# Nanobody substitutions against a bacterial response regulator receiver protein

The target is a bacterial response regulator receiver protein: MTKDINVMIVDDEREILKMLETAFRKSEFKSVKSFYNPVEAVRAYDGSNFDVVLLDIMMPEMDGIEVLNKLKEKNKNVKVIMMTAYSTLDRVLKSHKIGADHYILKPFRNLRDVEAKIRQVLAE

The starting nanobody, numbered sequentially along its chain: QVQLVESGGGMVQPGGSLRLSCAASGFTDSDSYSSWVRRAPGKGPEWVSVINDNDGSTSYADSVEGRFTISRDNAKNTLYLQMNSLKPEDTALYYCARLVIDENFLAIMYWGQGTQVTVSS

All structures and outcomes here come from computation, not from laboratory measurement.

## Design 1: Glu103Ile and Phe105Met

In the binder's CDR3 loop, Glu103 hydrogen-bonds through its backbone to target Arg109. Binder Phe105 pairs backbones with target Leu105 and rests against both target residues. With Glu103Ile and Phe105Met, predicted binding is stronger, and this design becomes the baseline for further substitutions.

The backbone bonds survive. Met105 keeps target Leu105 but leaves Arg109, while binder Met109 gains contact with target Ile98. Flexible methionine may fit better than a rigid ring, though neither substitution is tested alone.

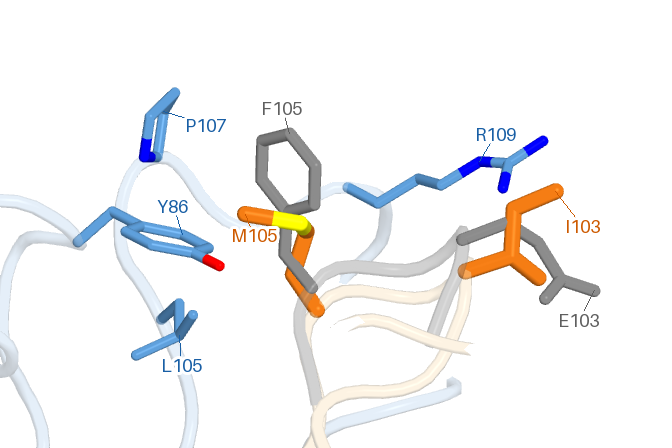
Glu103Ile and Phe105Met near target Tyr86, Leu105 and Arg109, with old side chains gray, new ones orange and target residues blue. In every panel, a dashed line is a polar contact in that particular model; only those that persist from model to model count as bonds in the text.

## Design 2: Met105Asn and Leu106Phe

Met105Asn replaces the side chain lying on target Leu105, and Leu106Phe enlarges the one against target Ile104 and Asp113. Predicted affinity falls sharply, so the baseline stands.

Asn105 adds contact with target Arg109 and Phe106 with target Lys117, but binder Asn104, Ala107 and Trp111 lose their respective links to target Asp113, Lys117 and Asp101. A polar amide may suit leucine poorly, or the ring may displace its neighbors.

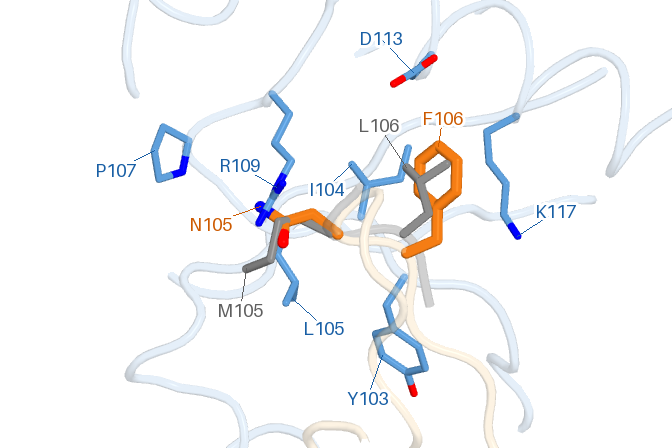
Met105Asn and Leu106Phe with target Ile104, Leu105, Arg109, Asp113 and Lys117.

## Design 3: Ala107Gly

Ala107Gly removes a methyl group from a residue whose backbone hydrogen-bonds to target Tyr103 and Lys117. This design is predicted to bind more tightly and becomes the baseline.

Both bonds remain, so the contacts do not explain the gain. Glycine may let the backbone settle more comfortably against the target strand.

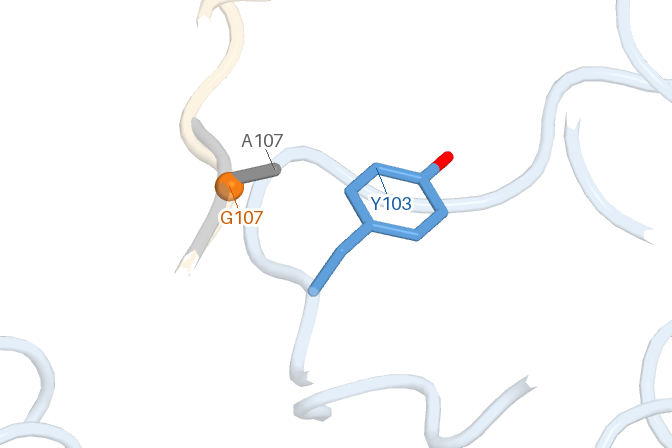
Ala107Gly beside target Tyr103.

## Design 4: Leu106Tyr

Leu106Tyr puts a phenol ring where leucine meets target Ile104 and Asp113. Predicted binding is weaker, and leucine stays.

Tyr106 additionally reaches target Lys117 and hydrogen-bonds to the backbone of target Asp113 and Val114. However, binder Asn104 loses target Asp113, and binder Gly107 loses its bond to Lys117. The same losses accompany Phe106, suggesting that a ring here disrupts more than it adds.

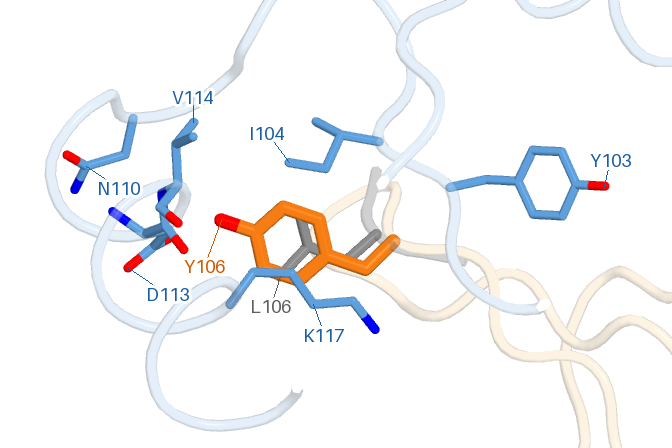
Leu106Tyr among target Ile104, Asp113, Val114 and Lys117.

## Design 5: Leu106Ile and Ile108Pro

Binder Leu106 lies against target Ile104 and Asp113, and binder Ile108 against target His102. Combining Leu106Ile with Ile108Pro makes predicted binding much weaker, and neither is kept.

The complex cannot be modelled reliably. Proline restricts the backbone and might distort the stretch that pairs with the target, though isoleucine's branching could also matter.

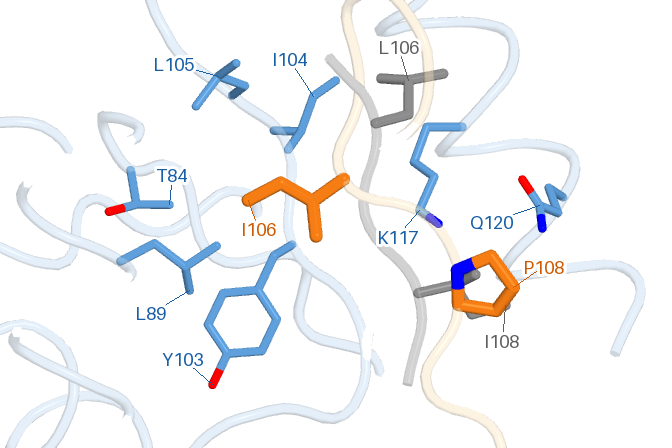
Leu106Ile and Ile108Pro with target Tyr103, Ile104, Leu105 and Lys117.

## Design 6: Asn54Gly and Ile101Arg

Asn54Gly alters a CDR2 residue that only grazes target Tyr86, while Ile101Arg alters a CDR3 residue nestled against target Tyr86 and Leu105. Predicted affinity falls steeply, leaving the baseline unchanged.

No dependable binding arrangement emerges. Placing a charge in a hydrophobic patch is a plausible cause, but glycine's added flexibility cannot be excluded.

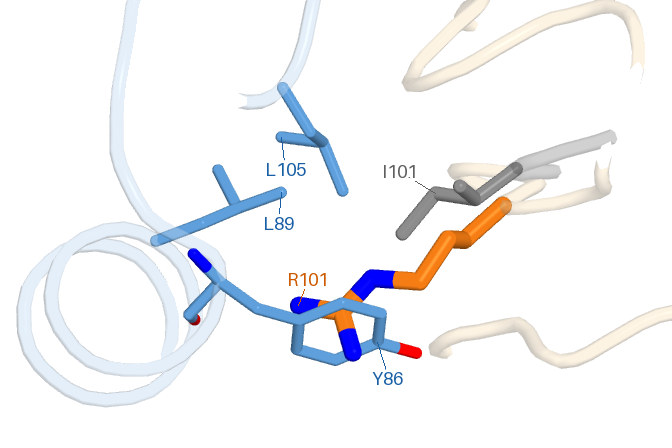
Ile101Arg, with the variant laid onto the baseline's pose, near target Tyr86, Leu89 and Leu105.

## Design 7: Ser59Leu and Asn104Glu

Binder Ser59 hydrogen-bonds to target His96 and the backbone of target Lys94, and binder Asn104 touches target Asp113. With Ser59Leu and Asn104Glu, the nanobody is predicted to bind far more weakly, and both are dropped.

Its placement is too uncertain to assign contacts. Leucine lacks serine's hydroxyl and glutamate could repel Asp113, so either might be responsible.

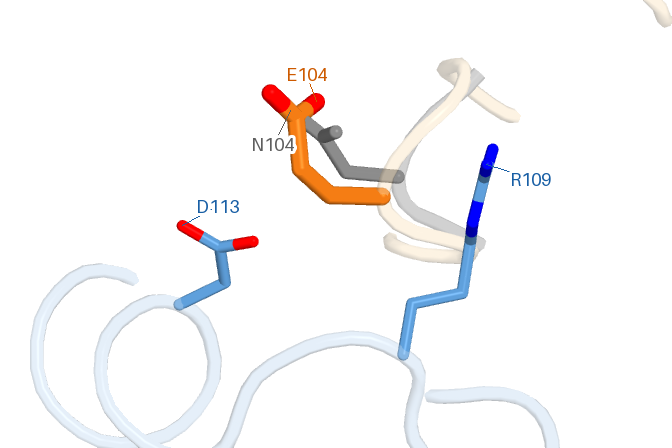
Asn104Glu near target Arg109 and Asp113.

## Design 8: Ser35Phe

Ser35Phe enlarges a CDR1 residue that has no consistent contact with the target. Predicted affinity is about the same, and the baseline keeps serine.

Phe35 reaches target Leu93 and Ile98, and binder Val50 meets target Lys94, but binder Asp31 no longer rests on target Tyr86. The gains and the loss may roughly cancel.

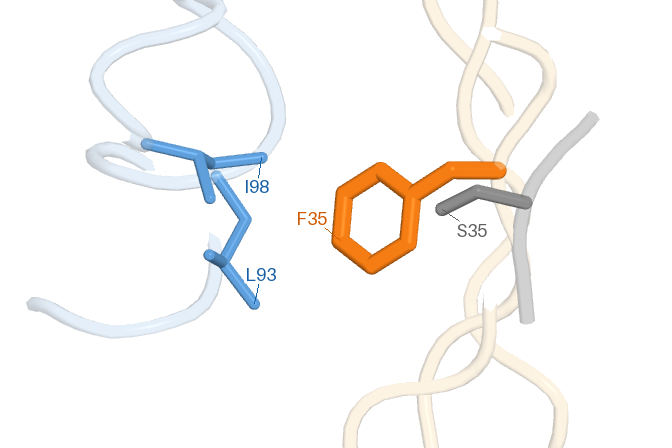
Ser35Phe with target Leu93 and Ile98.

## Design 9: Asp31Val

Binder Asp31 both touches and hydrogen-bonds to target Tyr86. Asp31Val leaves predicted binding essentially unchanged and is not carried forward.

Valine keeps the contact without the hydrogen bond. That bond may be worth little, as is common where water competes for polar groups.

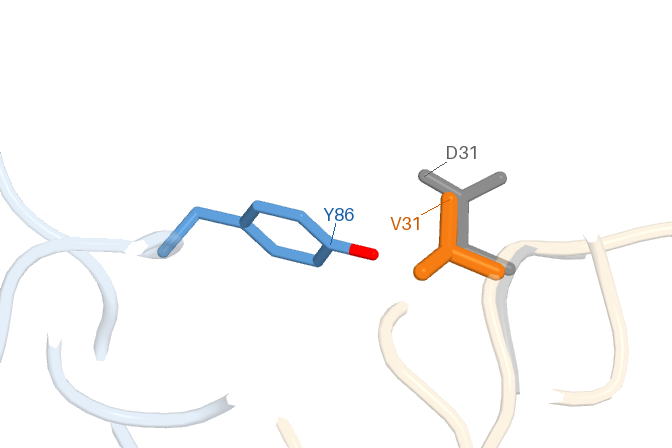
Asp31Val beside target Tyr86.

## Design 10: Asn52Ser

Asn52Ser shortens a CDR2 side chain that hydrogen-bonds to target Asp90. Predicted affinity falls, so asparagine remains.

Ser52 only brushes target Asp90 and Lys94. Binder Asp31 also loses target Tyr86, and binder Leu106 loses target Asp113. Serine is probably too short for a bond that helps position the whole nanobody.

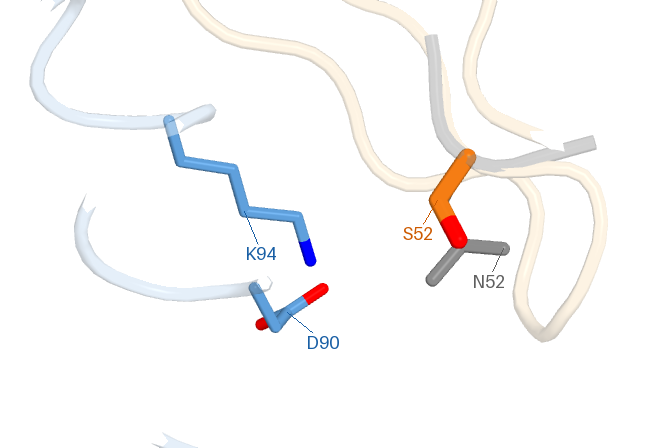
Asn52Ser near target Asp90 and Lys94.

## Design 11: Ser57Ala and Asn104Ser

Binder Ser57 hydrogen-bonds to target Lys94, and binder Asn104 sits against target Asp113. Ser57Ala with Asn104Ser gives weaker predicted binding, and the baseline holds.

Ala57 scarcely reaches Lys94, and Ser104 makes only glancing contact with target Arg109 and Asp113. Each substitution gives up an interaction, so both may contribute.

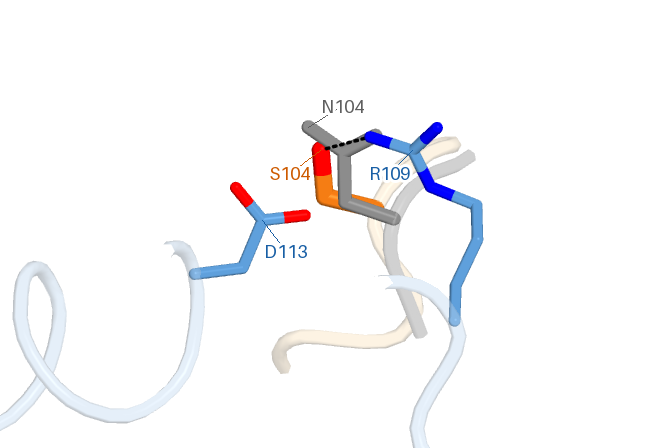
Asn104Ser with target Arg109 and Asp113.

## Design 12: Ile108Pro

Ile108Pro, now alone, replaces the side chain resting on target His102. Predicted binding is far weaker, and the substitution is set aside.

Again there is no trustworthy model of the complex, so proline alone suffices for a loss like that in design 5. The flanking binder residues, Gly107 and Met109, both bond to the target's backbone, and proline probably disturbs that pairing.

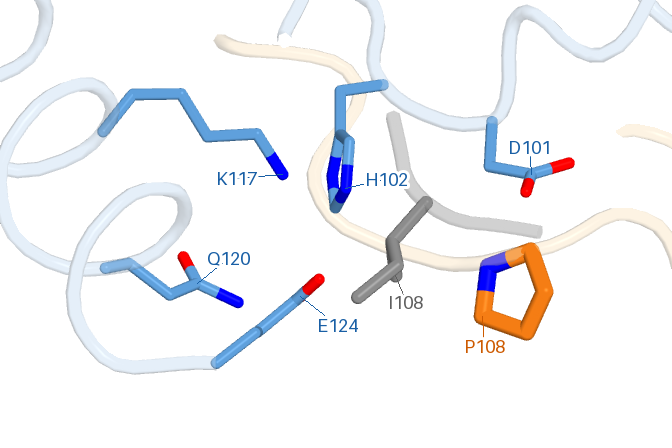
Ile108Pro near target Asp101, His102 and Lys117.

## Design 13: Ser57His

Ser57His exchanges the hydroxyl that bonds to target Lys94 for an imidazole ring. The design is predicted to bind much more weakly, so serine stays.

His57 lacks that bond and merely skims target Asp90, while binder Leu99 loses target Leu93. The ring seems too bulky here and may shift the binder along the target helix.

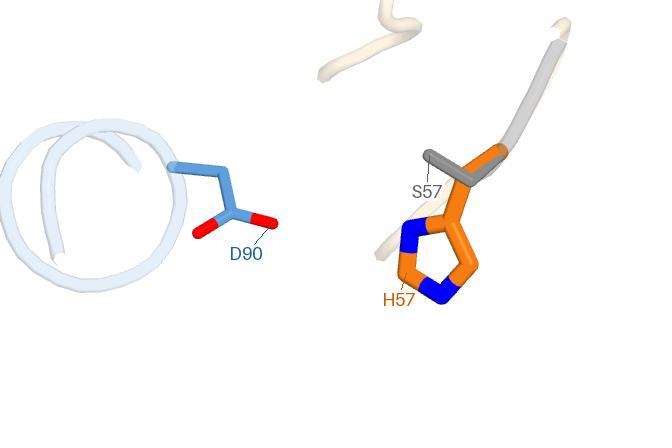
Ser57His near target Asp90, with the baseline binder laid onto the new pose.

## Design 14: Ile103Glu and Ile108Thr

Ile103Glu restores the starting residue where the binder's backbone bonds to target Arg109. Ile108Thr puts a smaller, polar side chain in place of the one touching target His102. Predicted affinity rises, and both enter the baseline.

Glu103 keeps the backbone bond. Thr108 trades His102 for a hydrogen bond to target Lys117, which binder Leu106 now also touches. Threonine may help by adding a hydroxyl while keeping a strand-friendly branched shape, and glutamate may attract Arg109, but their effects are not separated.

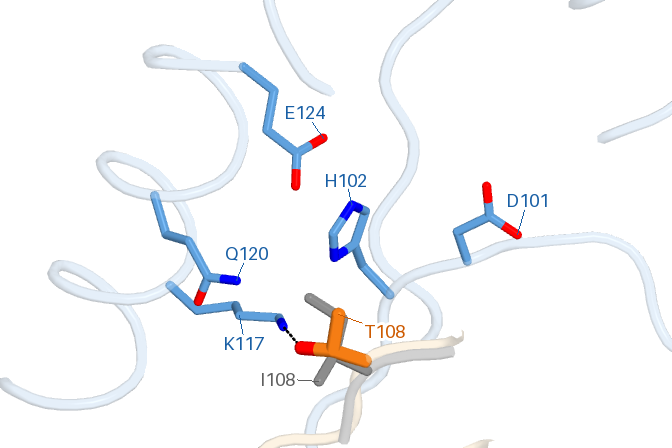
Ile108Thr with target Asp101, His102 and Lys117.

## Design 15: Ser59Leu and Thr108Tyr

Binder Ser59 hydrogen-bonds to target Lys94 and His96, and binder Thr108 to target Lys117. After Ser59Leu and Thr108Tyr, predicted affinity falls a long way, and neither is retained.

Those bonds give way to simple contacts: Leu59 with target Asp90 and Lys94, and Tyr108 with target Asp101 and His102. Binder Trp47 leaves target His96 for Leu93 and Lys94, and binder Tyr33 gains target Leu89 but loses its bond to Asp90. Both designs containing Ser59Leu fare badly, which implicates it without isolating it.

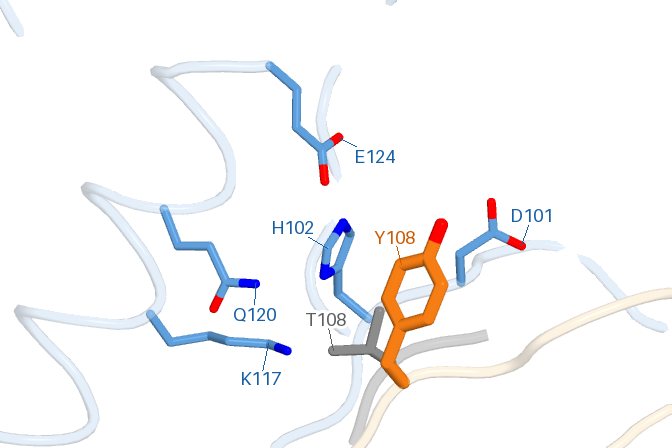
Thr108Tyr near target Asp101, His102 and Lys117.

## The final design: Phe105Met, Ala107Gly and Ile108Thr

Design 14 is the best overall, with far stronger predicted binding than the start and a confidently modelled interface: QVQLVESGGGMVQPGGSLRLSCAASGFTDSDSYSSWVRRAPGKGPEWVSVINDNDGSTSYADSVEGRFTISRDNAKNTLYLQMNSLKPEDTALYYCARLVIDENMLGTMYWGQGTQVTVSS

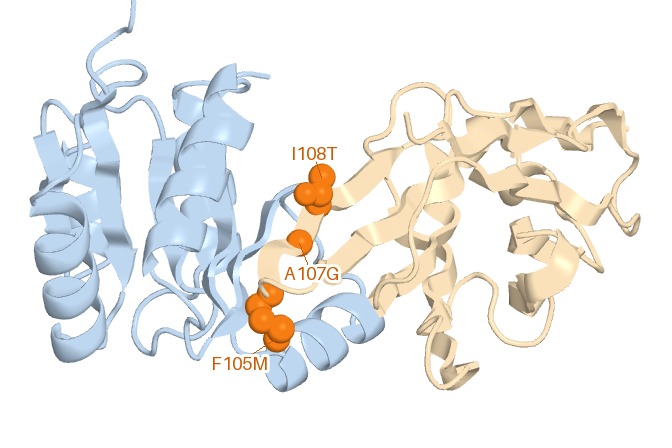
The final complex, with the target pale blue, the binder pale orange, and Phe105Met, Ala107Gly and Ile108Thr as orange spheres.

## What this target wants from a binder

The predictions favor a CDR3 whose residues 105, 107 and 109 pair backbones with target Leu105, Tyr103 and Asp101. In the binder, glycine is preferred to alanine at 107, and the best combination includes flexible Met105, aliphatic Leu106 and small, polar Thr108. Hydrophobic Leu99 and Ile101 cover the target patch of Tyr86, Leu89, Leu93 and Leu105.

Elsewhere, they favor hydrogen-bonding side chains of suitable length: binder Tyr33 and Asn52 for target Asp90, and binder Ser57 and Ser59 around target Lys94 and His96. Framework Trp47 and Trp111 engage target His96 and Asp101, respectively. Binder positions 31 and 35 tolerate the substitutions tried.

The predictions disfavor proline at binder position 108, tyrosine at 106, histidine at 57 and serine at 52. Leu59, Arg101, Glu104, Asn105 and Phe106 are also suspect in the binder, though seen only in pairs. Preserving the existing hydrogen-bond network generally appears to matter more than adding contacts with larger side chains.